The starting design was an 80-residue minibinder that lay with its fourth strand paired against a strand of its target, a Rad60/SUMO-like domain-containing protein from Caenorhabditis. All structures and binding effects described here were predicted by computation, not measured.

Target sequence: MSKVEVVEEPRKLAVRVIKQNHLEIHYFIKPNTPMRLLKRQFARELAMDINKLCFLFGEHFVAFNDTAEKMGLRNLDVIRVFEIAVEQPGVYGVVQKRRTAE

Starting binder sequence: NKELFAVMNKEDVKLALSLYLEAGSKLEIYIGKNRWVLEPVDGLVRISKYYPPESHSEVGLPIYISYPMTEEEAKEIVKQ

Folding the sequences together gives this model.
């Protein structure tokens, strides 16, 4: 019944966004923040096309409408970012490389 | 260093690294409103740029940006 009396963590989270195990940026988010905001801001920070970036939480692709609540993302959890090849039609993109249900 | 200079102003980085190399130890300084921390970490130099607390809004400016580099890379940047 009675848990820790500071029963709720802060309503806000720091998320560690780490690109290729190197560049690390921390963002402030809320549990219900749409992840499209995080993805867009990170791409903007790097002056990169968001379509050239793949965002992963564990083995799962981070979708535009995901939230920390839905994903189970907690304070200081890591979202890993990788560059992908987005080329001419017929070239496999990040979705195909991560669509397997592992 | 293309990625580094996309996220951090090149002249600020050069200044911060120059001061770090001269100091020879952990350095904490302000350049504009941002607090910068440069520190040795396992044989690397980690440069971090912290944004002021009042800029912390839902996915706006970062809380901070951190980038590790070798001392050789740091010296090379300062030479530019």
């Amino acid at each position: 019944m009675s848990k820790v009396e500071v029963v709720e963590e802060p309503r806000k989270l720091a998320v560690r966004v780490i690109k290729q195990n190197h560049l690390e940026i921390h963002y402030f988010i809320k549990p219900n923040t749409p992840m499209r905001l995080l993805k867009r801001q990170f791409a903007r920070e790097l002056a990169m096309d968001i379509n050239k970036l793949c965002f992963l939480f564990g083995e799962h692709f981070v979708a535009f409408n995901d939230t920390a609540e839905k994903m189970g993302l907690r304070n200081l959890d890591v979202i890993r970012v990788f560059e992908i090849a987005v080329e001419q039609p017929g070239v496999y993109g990040v979705v195909q490389k991560r669509r397997t249900a592992e | 260093n293309k990625e580094l200079f996309a996220v951090m102003n090149k002249e600020d980085v050069k200044l911060a690294l120059s001061l770090y190399l001269e100091a020879g130890s952990k350095l904490e300084i302000y350049i504009g409103k941002n607090r910068w921390v440069l520190e040795p970490v396992d044989g690397l130099v980690r440069i971090s740029k912290y944004y002021p607390p009042e800029s912390h809004s839902e996915v706006g400016l970062p809380i901070y940006i951190s980038y590790p580099m070798t001392e050789e890379e740091a010296k090379e940047i300062v030479k530019q």

Binder residues I63 to P68 ran along target residues H22 to F28, joined by backbone hydrogen bonds. In the preceding binder loop, E58 formed a salt bridge with target K30, while V59 and P62 reached both the target's strand and its helix. The binder's first helix set E3, A6 and V7 against a patch formed by target K19, L23, E45 and L46.

The first mutant changed L to G at binder position 61, a loop site with no steady target contact. It was a far better predicted binder and became the parent. The glycine only grazed target Y27, Q41 and E45, so contacts do not explain the gain; it may have allowed a backbone bend unfavorable to other residues.

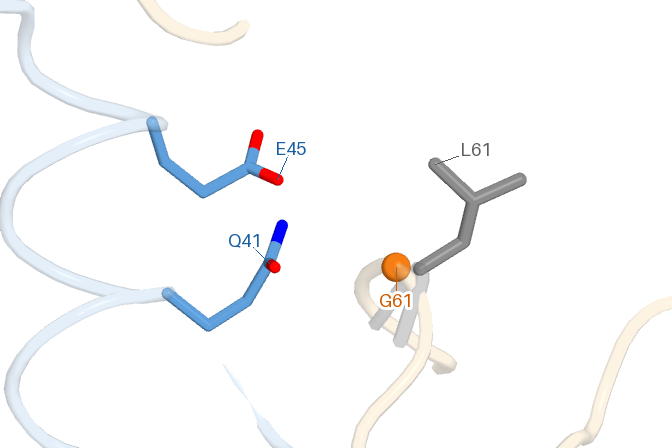
L to G at position 61 near target Q41 and E45, with the old side chain gray, the new residue orange and target residues blue. In every panel, a dashed line is a polar contact in that particular model; some don't hold up in repeat predictions, and the text doesn't count them.

The next mutant combined V to I at position 7 with P to A at position 62. The valine had touched target L23 and E45, and the proline target I25, Y27 and E45. The pair ranked far lower. Isoleucine traded target E45 for L46, while alanine merely brushed the strand. Lost proline packing is a plausible cause, though neither substitution was isolated.

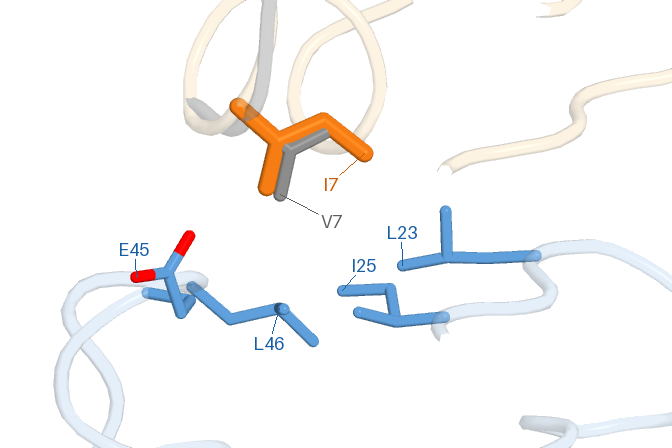
V to I at position 7, with target L23, I25, E45 and L46.

P to T at position 68 replaced a ring that rested against target H22. Binding was predicted to be much weaker. Threonine made a backbone hydrogen bond to that histidine but did not pack against it, suggesting that the ring's contact or rigidity mattered.

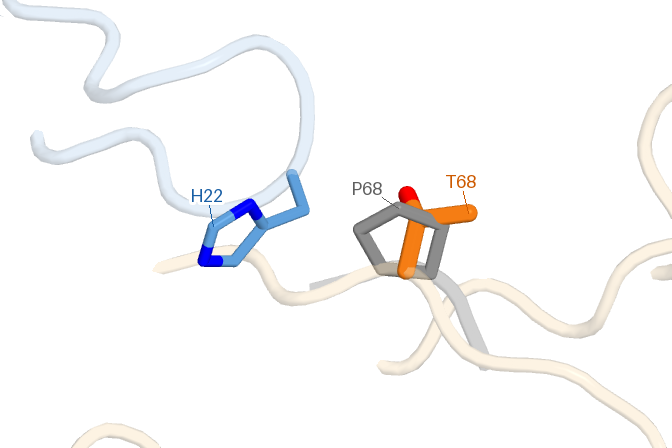
P to T at position 68, beside target H22.

I to L at position 63 altered a strand residue lying against target H26, Y27 and F28. The predicted effect was strongly negative. Leucine kept those neighbors, but the backbone hydrogen bond to target F28 moved from binder V59 to G60. Isoleucine, branched near the backbone, may have held strand and loop in better alignment.

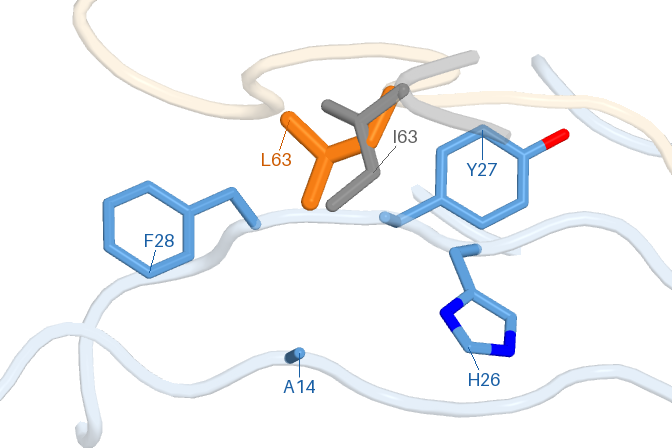
I to L at position 63, with target H26, Y27 and F28.

E to Y at position 3 came with S to T at position 66. The glutamate had touched target L23 and formed a salt bridge with target K19; the serine had shared a backbone hydrogen bond with target E24. This was a far poorer predicted binder. Tyrosine reached target L46, M48 and E83 but gave up the salt bridge, and threonine added bulk against target E24. Either could have been responsible.

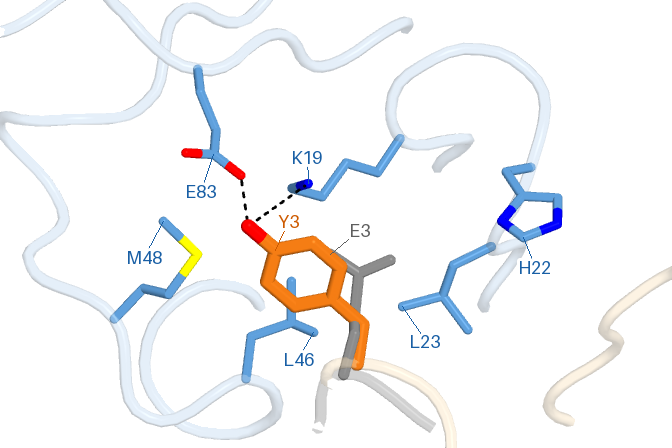
E to Y at position 3, with target K19, L46, M48 and E83.

Y to F at position 64 removed the hydroxyl from a ring lying on target H26. The mutant ranked lower. Both the packing and the backbone hydrogen bond survived, leaving no clear explanation in the contacts.

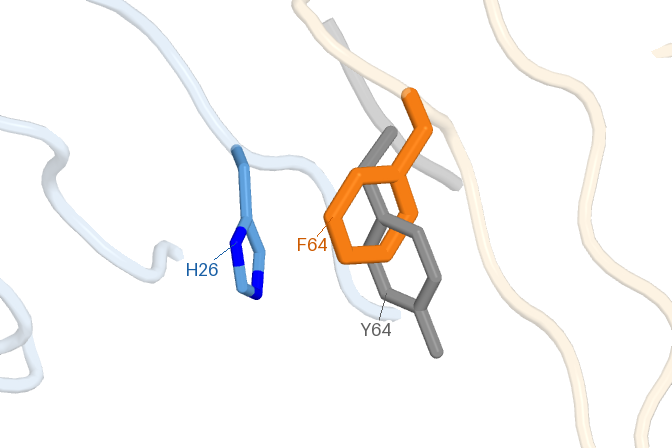
Y to F at position 64, beside target H26.

V to Y at position 59 was paired with Y to H at position 67. The valine had bonded to the backbone of target F28 and nestled against target I29 and L37; the tyrosine had touched target H22 and L23. The mutant ranked far below the parent and could not be placed reliably on the target. A ring may have been too large for the valine's niche, although the pair alone could not show this.

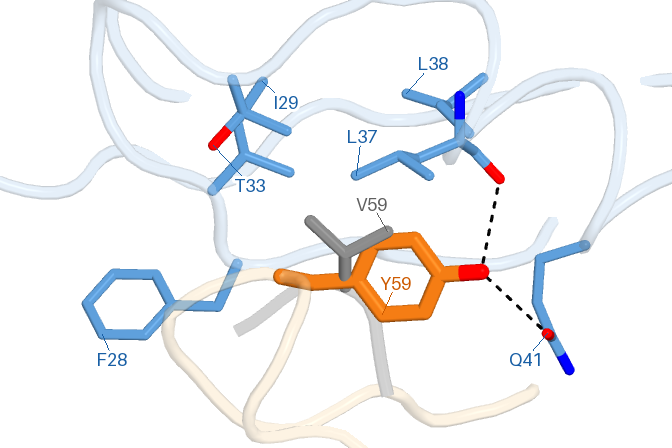
V to Y at position 59, with target F28, I29 and L37.

Another mutant carried E to W at position 3 and H to W at position 56. The glutamate had paired with target K19, and the loop histidine had contacted target K12 and F28. Together the substitutions were predicted to destabilize the complex greatly. Binder W3 met target K19, L46 and M48, and binder W56 stayed on target F28. The added bulk perhaps failed to repay the lost salt bridge and the lost hydrogen bond to target K12.

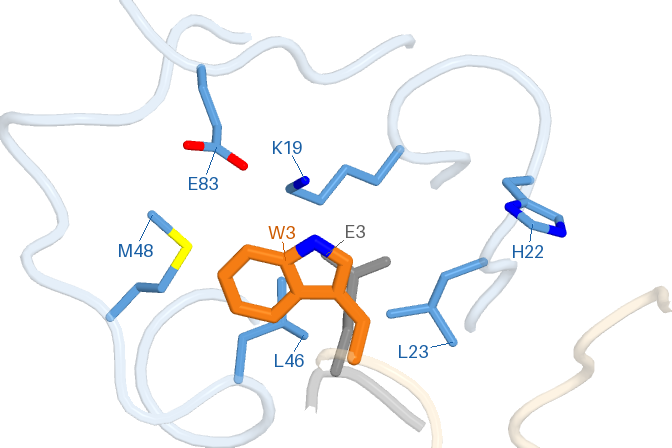
E to W at position 3, with target K19, L46 and M48.

Y to H at position 67, against target H22 and L23, was then tried alone. Predicted binding was essentially unchanged, and the parent was retained. The smaller ring kept both contacts, which points to position 59 as the likely trouble in the earlier pair.

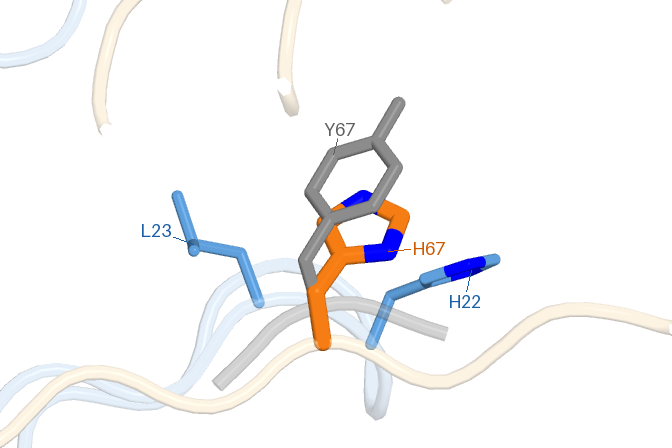
Y to H at position 67, with target H22 and L23.

E to T at position 3, the partner of target K19, accompanied I to V at position 63, which lay across target H26, Y27 and F28. The result was a poorer predicted binder. Threonine touched only target L23, and the shorter valine no longer reached target Y27; either loss may have contributed.

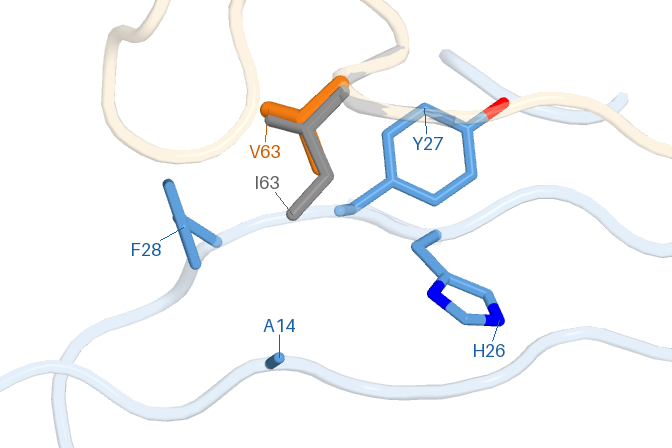
I to V at position 63, with target H26, Y27 and F28.

E to P at position 3 replaced, by itself, the helix residue touching target K19 and L23. The predicted effect was negative. Proline made no lasting target contact, consistent with a useful role for the salt bridge.

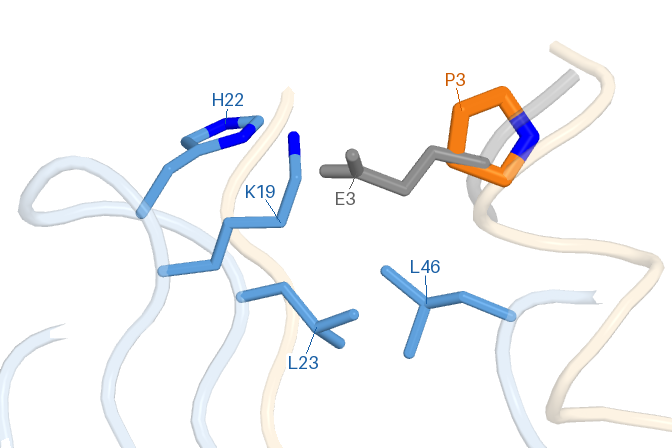
E to P at position 3, with target K19 and L23.

E to D at position 58 and P to S at position 68 altered the salt bridge partner of target K30 and the ring on target H22. The mutant was predicted to bind much more weakly. Aspartate exchanged the salt bridge for hydrogen bonds to target T33 and the K30 backbone. Serine, like threonine before it, lost the histidine packing, making it a reasonable but unproven suspect.

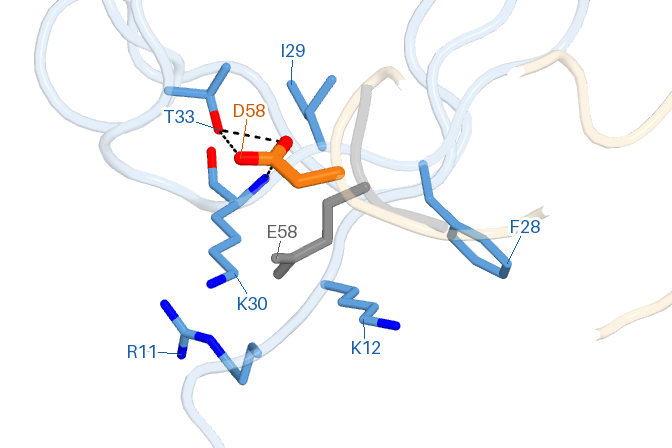
E to D at position 58, with target K30 and T33.

V to S at position 7 was combined with G to M at position 61. The valine had leaned on target L23 and E45, whereas the glycine had scarcely met the target. The pair ranked far lower. Serine only skimmed the valine's partners, and methionine just reached target Y27. Weaker helix packing, reduced loop freedom or both could account for this.

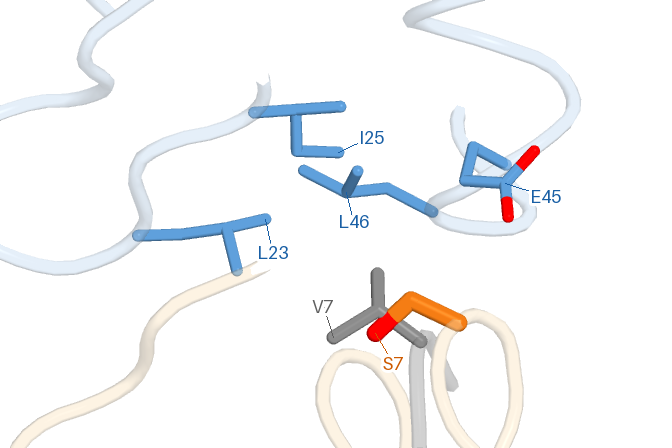
V to S at position 7, with target L23 and E45.

S to D at position 66 changed the strand residue whose backbone paired with target E24. It was predicted to destabilize the complex severely. That pairing remained, but two negative charges now sat close together, and binder V59 lost its bond to target F28. A larger, charged side chain apparently fitted poorly here.

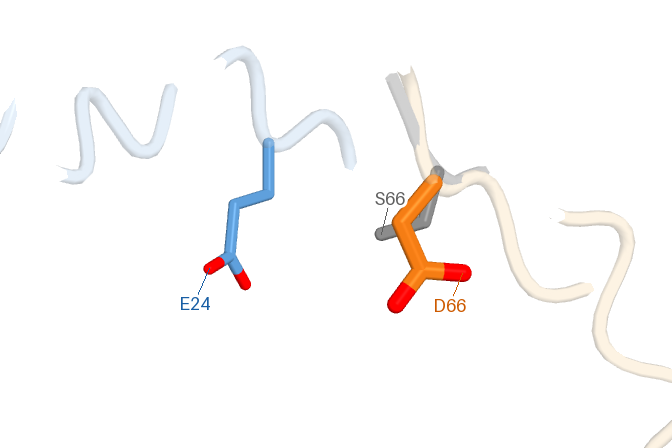
S to D at position 66, beside target E24.

G to K at position 60 added a side chain where the loop lightly touched target Q41. This gave a much poorer predicted binder. Lysine took over the backbone bond to target F28 from binder V59, and binder H56 and E58 lost packing. The same handover had occurred with leucine at position 63, suggesting an unfavorable slip of the loop.

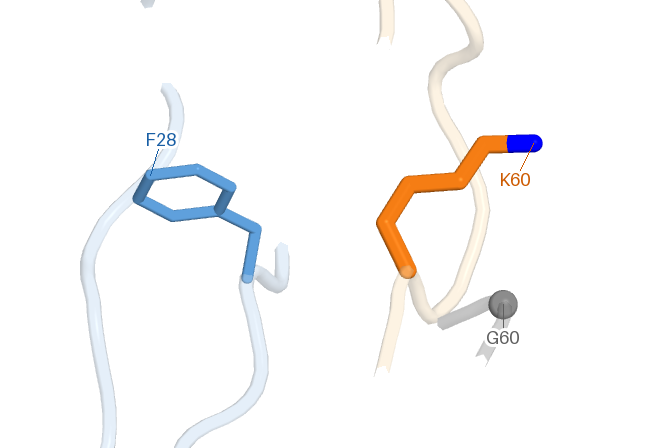
G to K at position 60, beside target F28.

E to D at position 3 shortened the acid that contacted target K19 and L23. The mutant ranked about level with the parent and was not carried forward. Aspartate lost the leucine contact but kept the salt bridge, implying that charge mattered more than length.

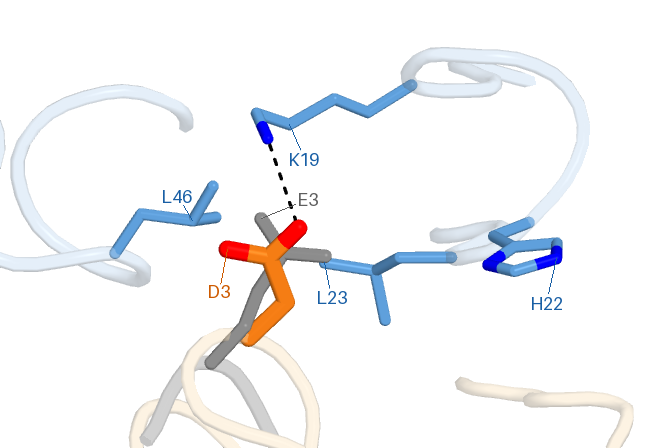
E to D at position 3, with target K19 and L23.

I to K at binder position 29 came with E to I at position 58. The former site, in the first strand, had no steady target contact; the latter held the salt bridge to target K30. The mutant was predicted to bind more tightly and became the parent. Binder K29 made no steady contact either, while binder I58 spread across target K12, F28, I29 and K30. Nonpolar packing on these residues, lysine stems included, probably outweighed the salt bridge, although the substitutions were never separated.

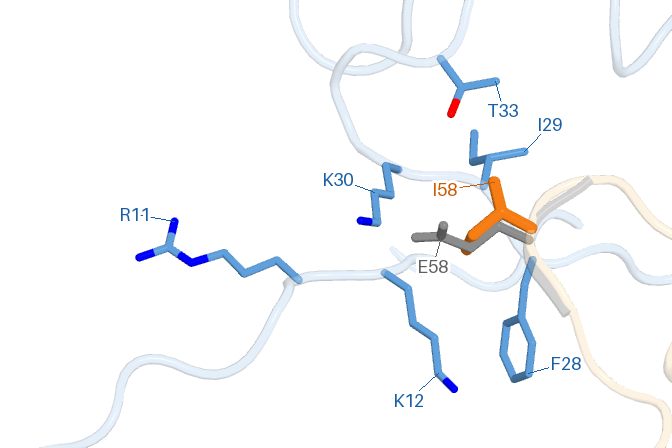
E to I at position 58, with target K12, F28, I29 and K30.

On this parent, S to K at position 66 replaced the backbone partner of target E24. The predicted effect was strongly negative. Lysine kept the hydrogen bond and lay against the glutamate without forming a salt bridge. Since both charges fared badly, as did the mutant containing threonine, small size seems the likelier requirement.

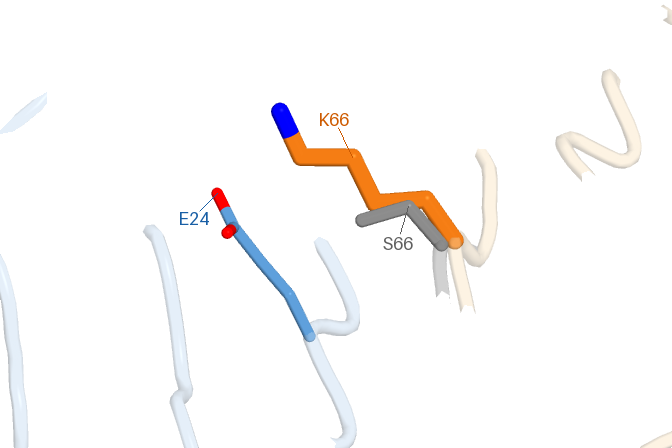
S to K at position 66, beside target E24.

P to Q at position 68 exchanged the ring on target H22 for a flexible amide side chain. The mutant ranked far lower. Glutamine bonded to the histidine's backbone without packing on it, as threonine and serine had, again suggesting a need for proline's shape.

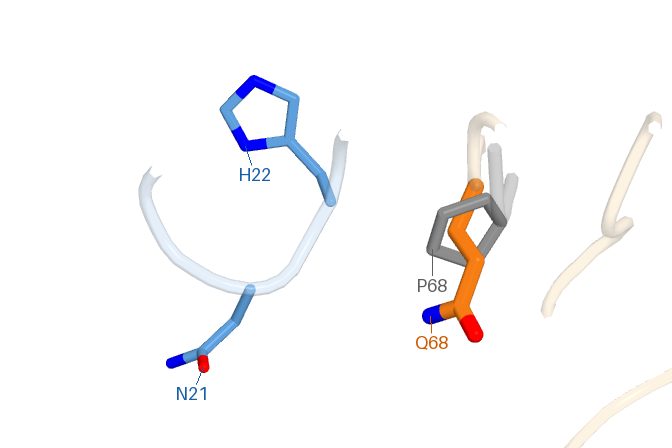
P to Q at position 68, with target N21 and H22.

The best design therefore carried I to K at position 29, E to I at position 58 and L to G at position 61. It was a far better predicted binder than the start, with a confidently modelled interface.

Final binder sequence: NKELFAVMNKEDVKLALSLYLEAGSKLEKYIGKNRWVLEPVDGLVRISKYYPPESHSIVGGPIYISYPMTEEEAKEIVKQ

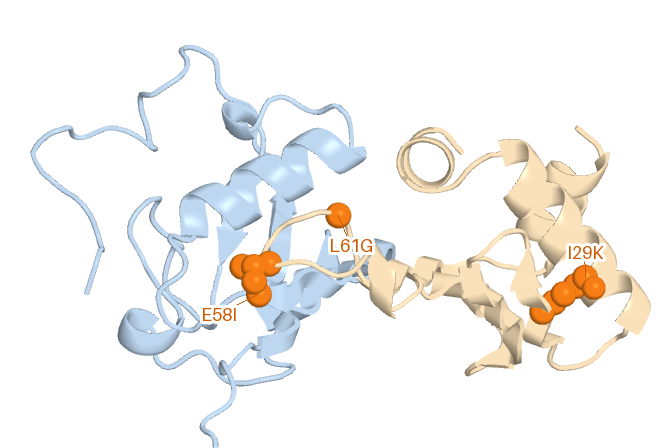
The final complex, with the target pale blue, the binder pale orange and side chains that differ from the start as orange spheres.

Against this target, the predictions favored a binder strand paired along target H22 to F28, with isoleucine at position 63, tyrosine at 64, a small serine at 66, tyrosine or histidine at 67 and proline at 68. In the binder loop they favored glycines at 60 and 61 and a backbone bond from V59 to target F28. In the helix they favored an acid at position 3, facing target K19. Evidence from paired substitutions, which is less certain, supported nonpolar packing by binder V7, I58, V59 and P62. The changes to avoid were those that added bulk at positions 59 to 61 or 66, removed either interface proline, gave up the salt bridge to target K19 or shifted the loop's backbone pairing.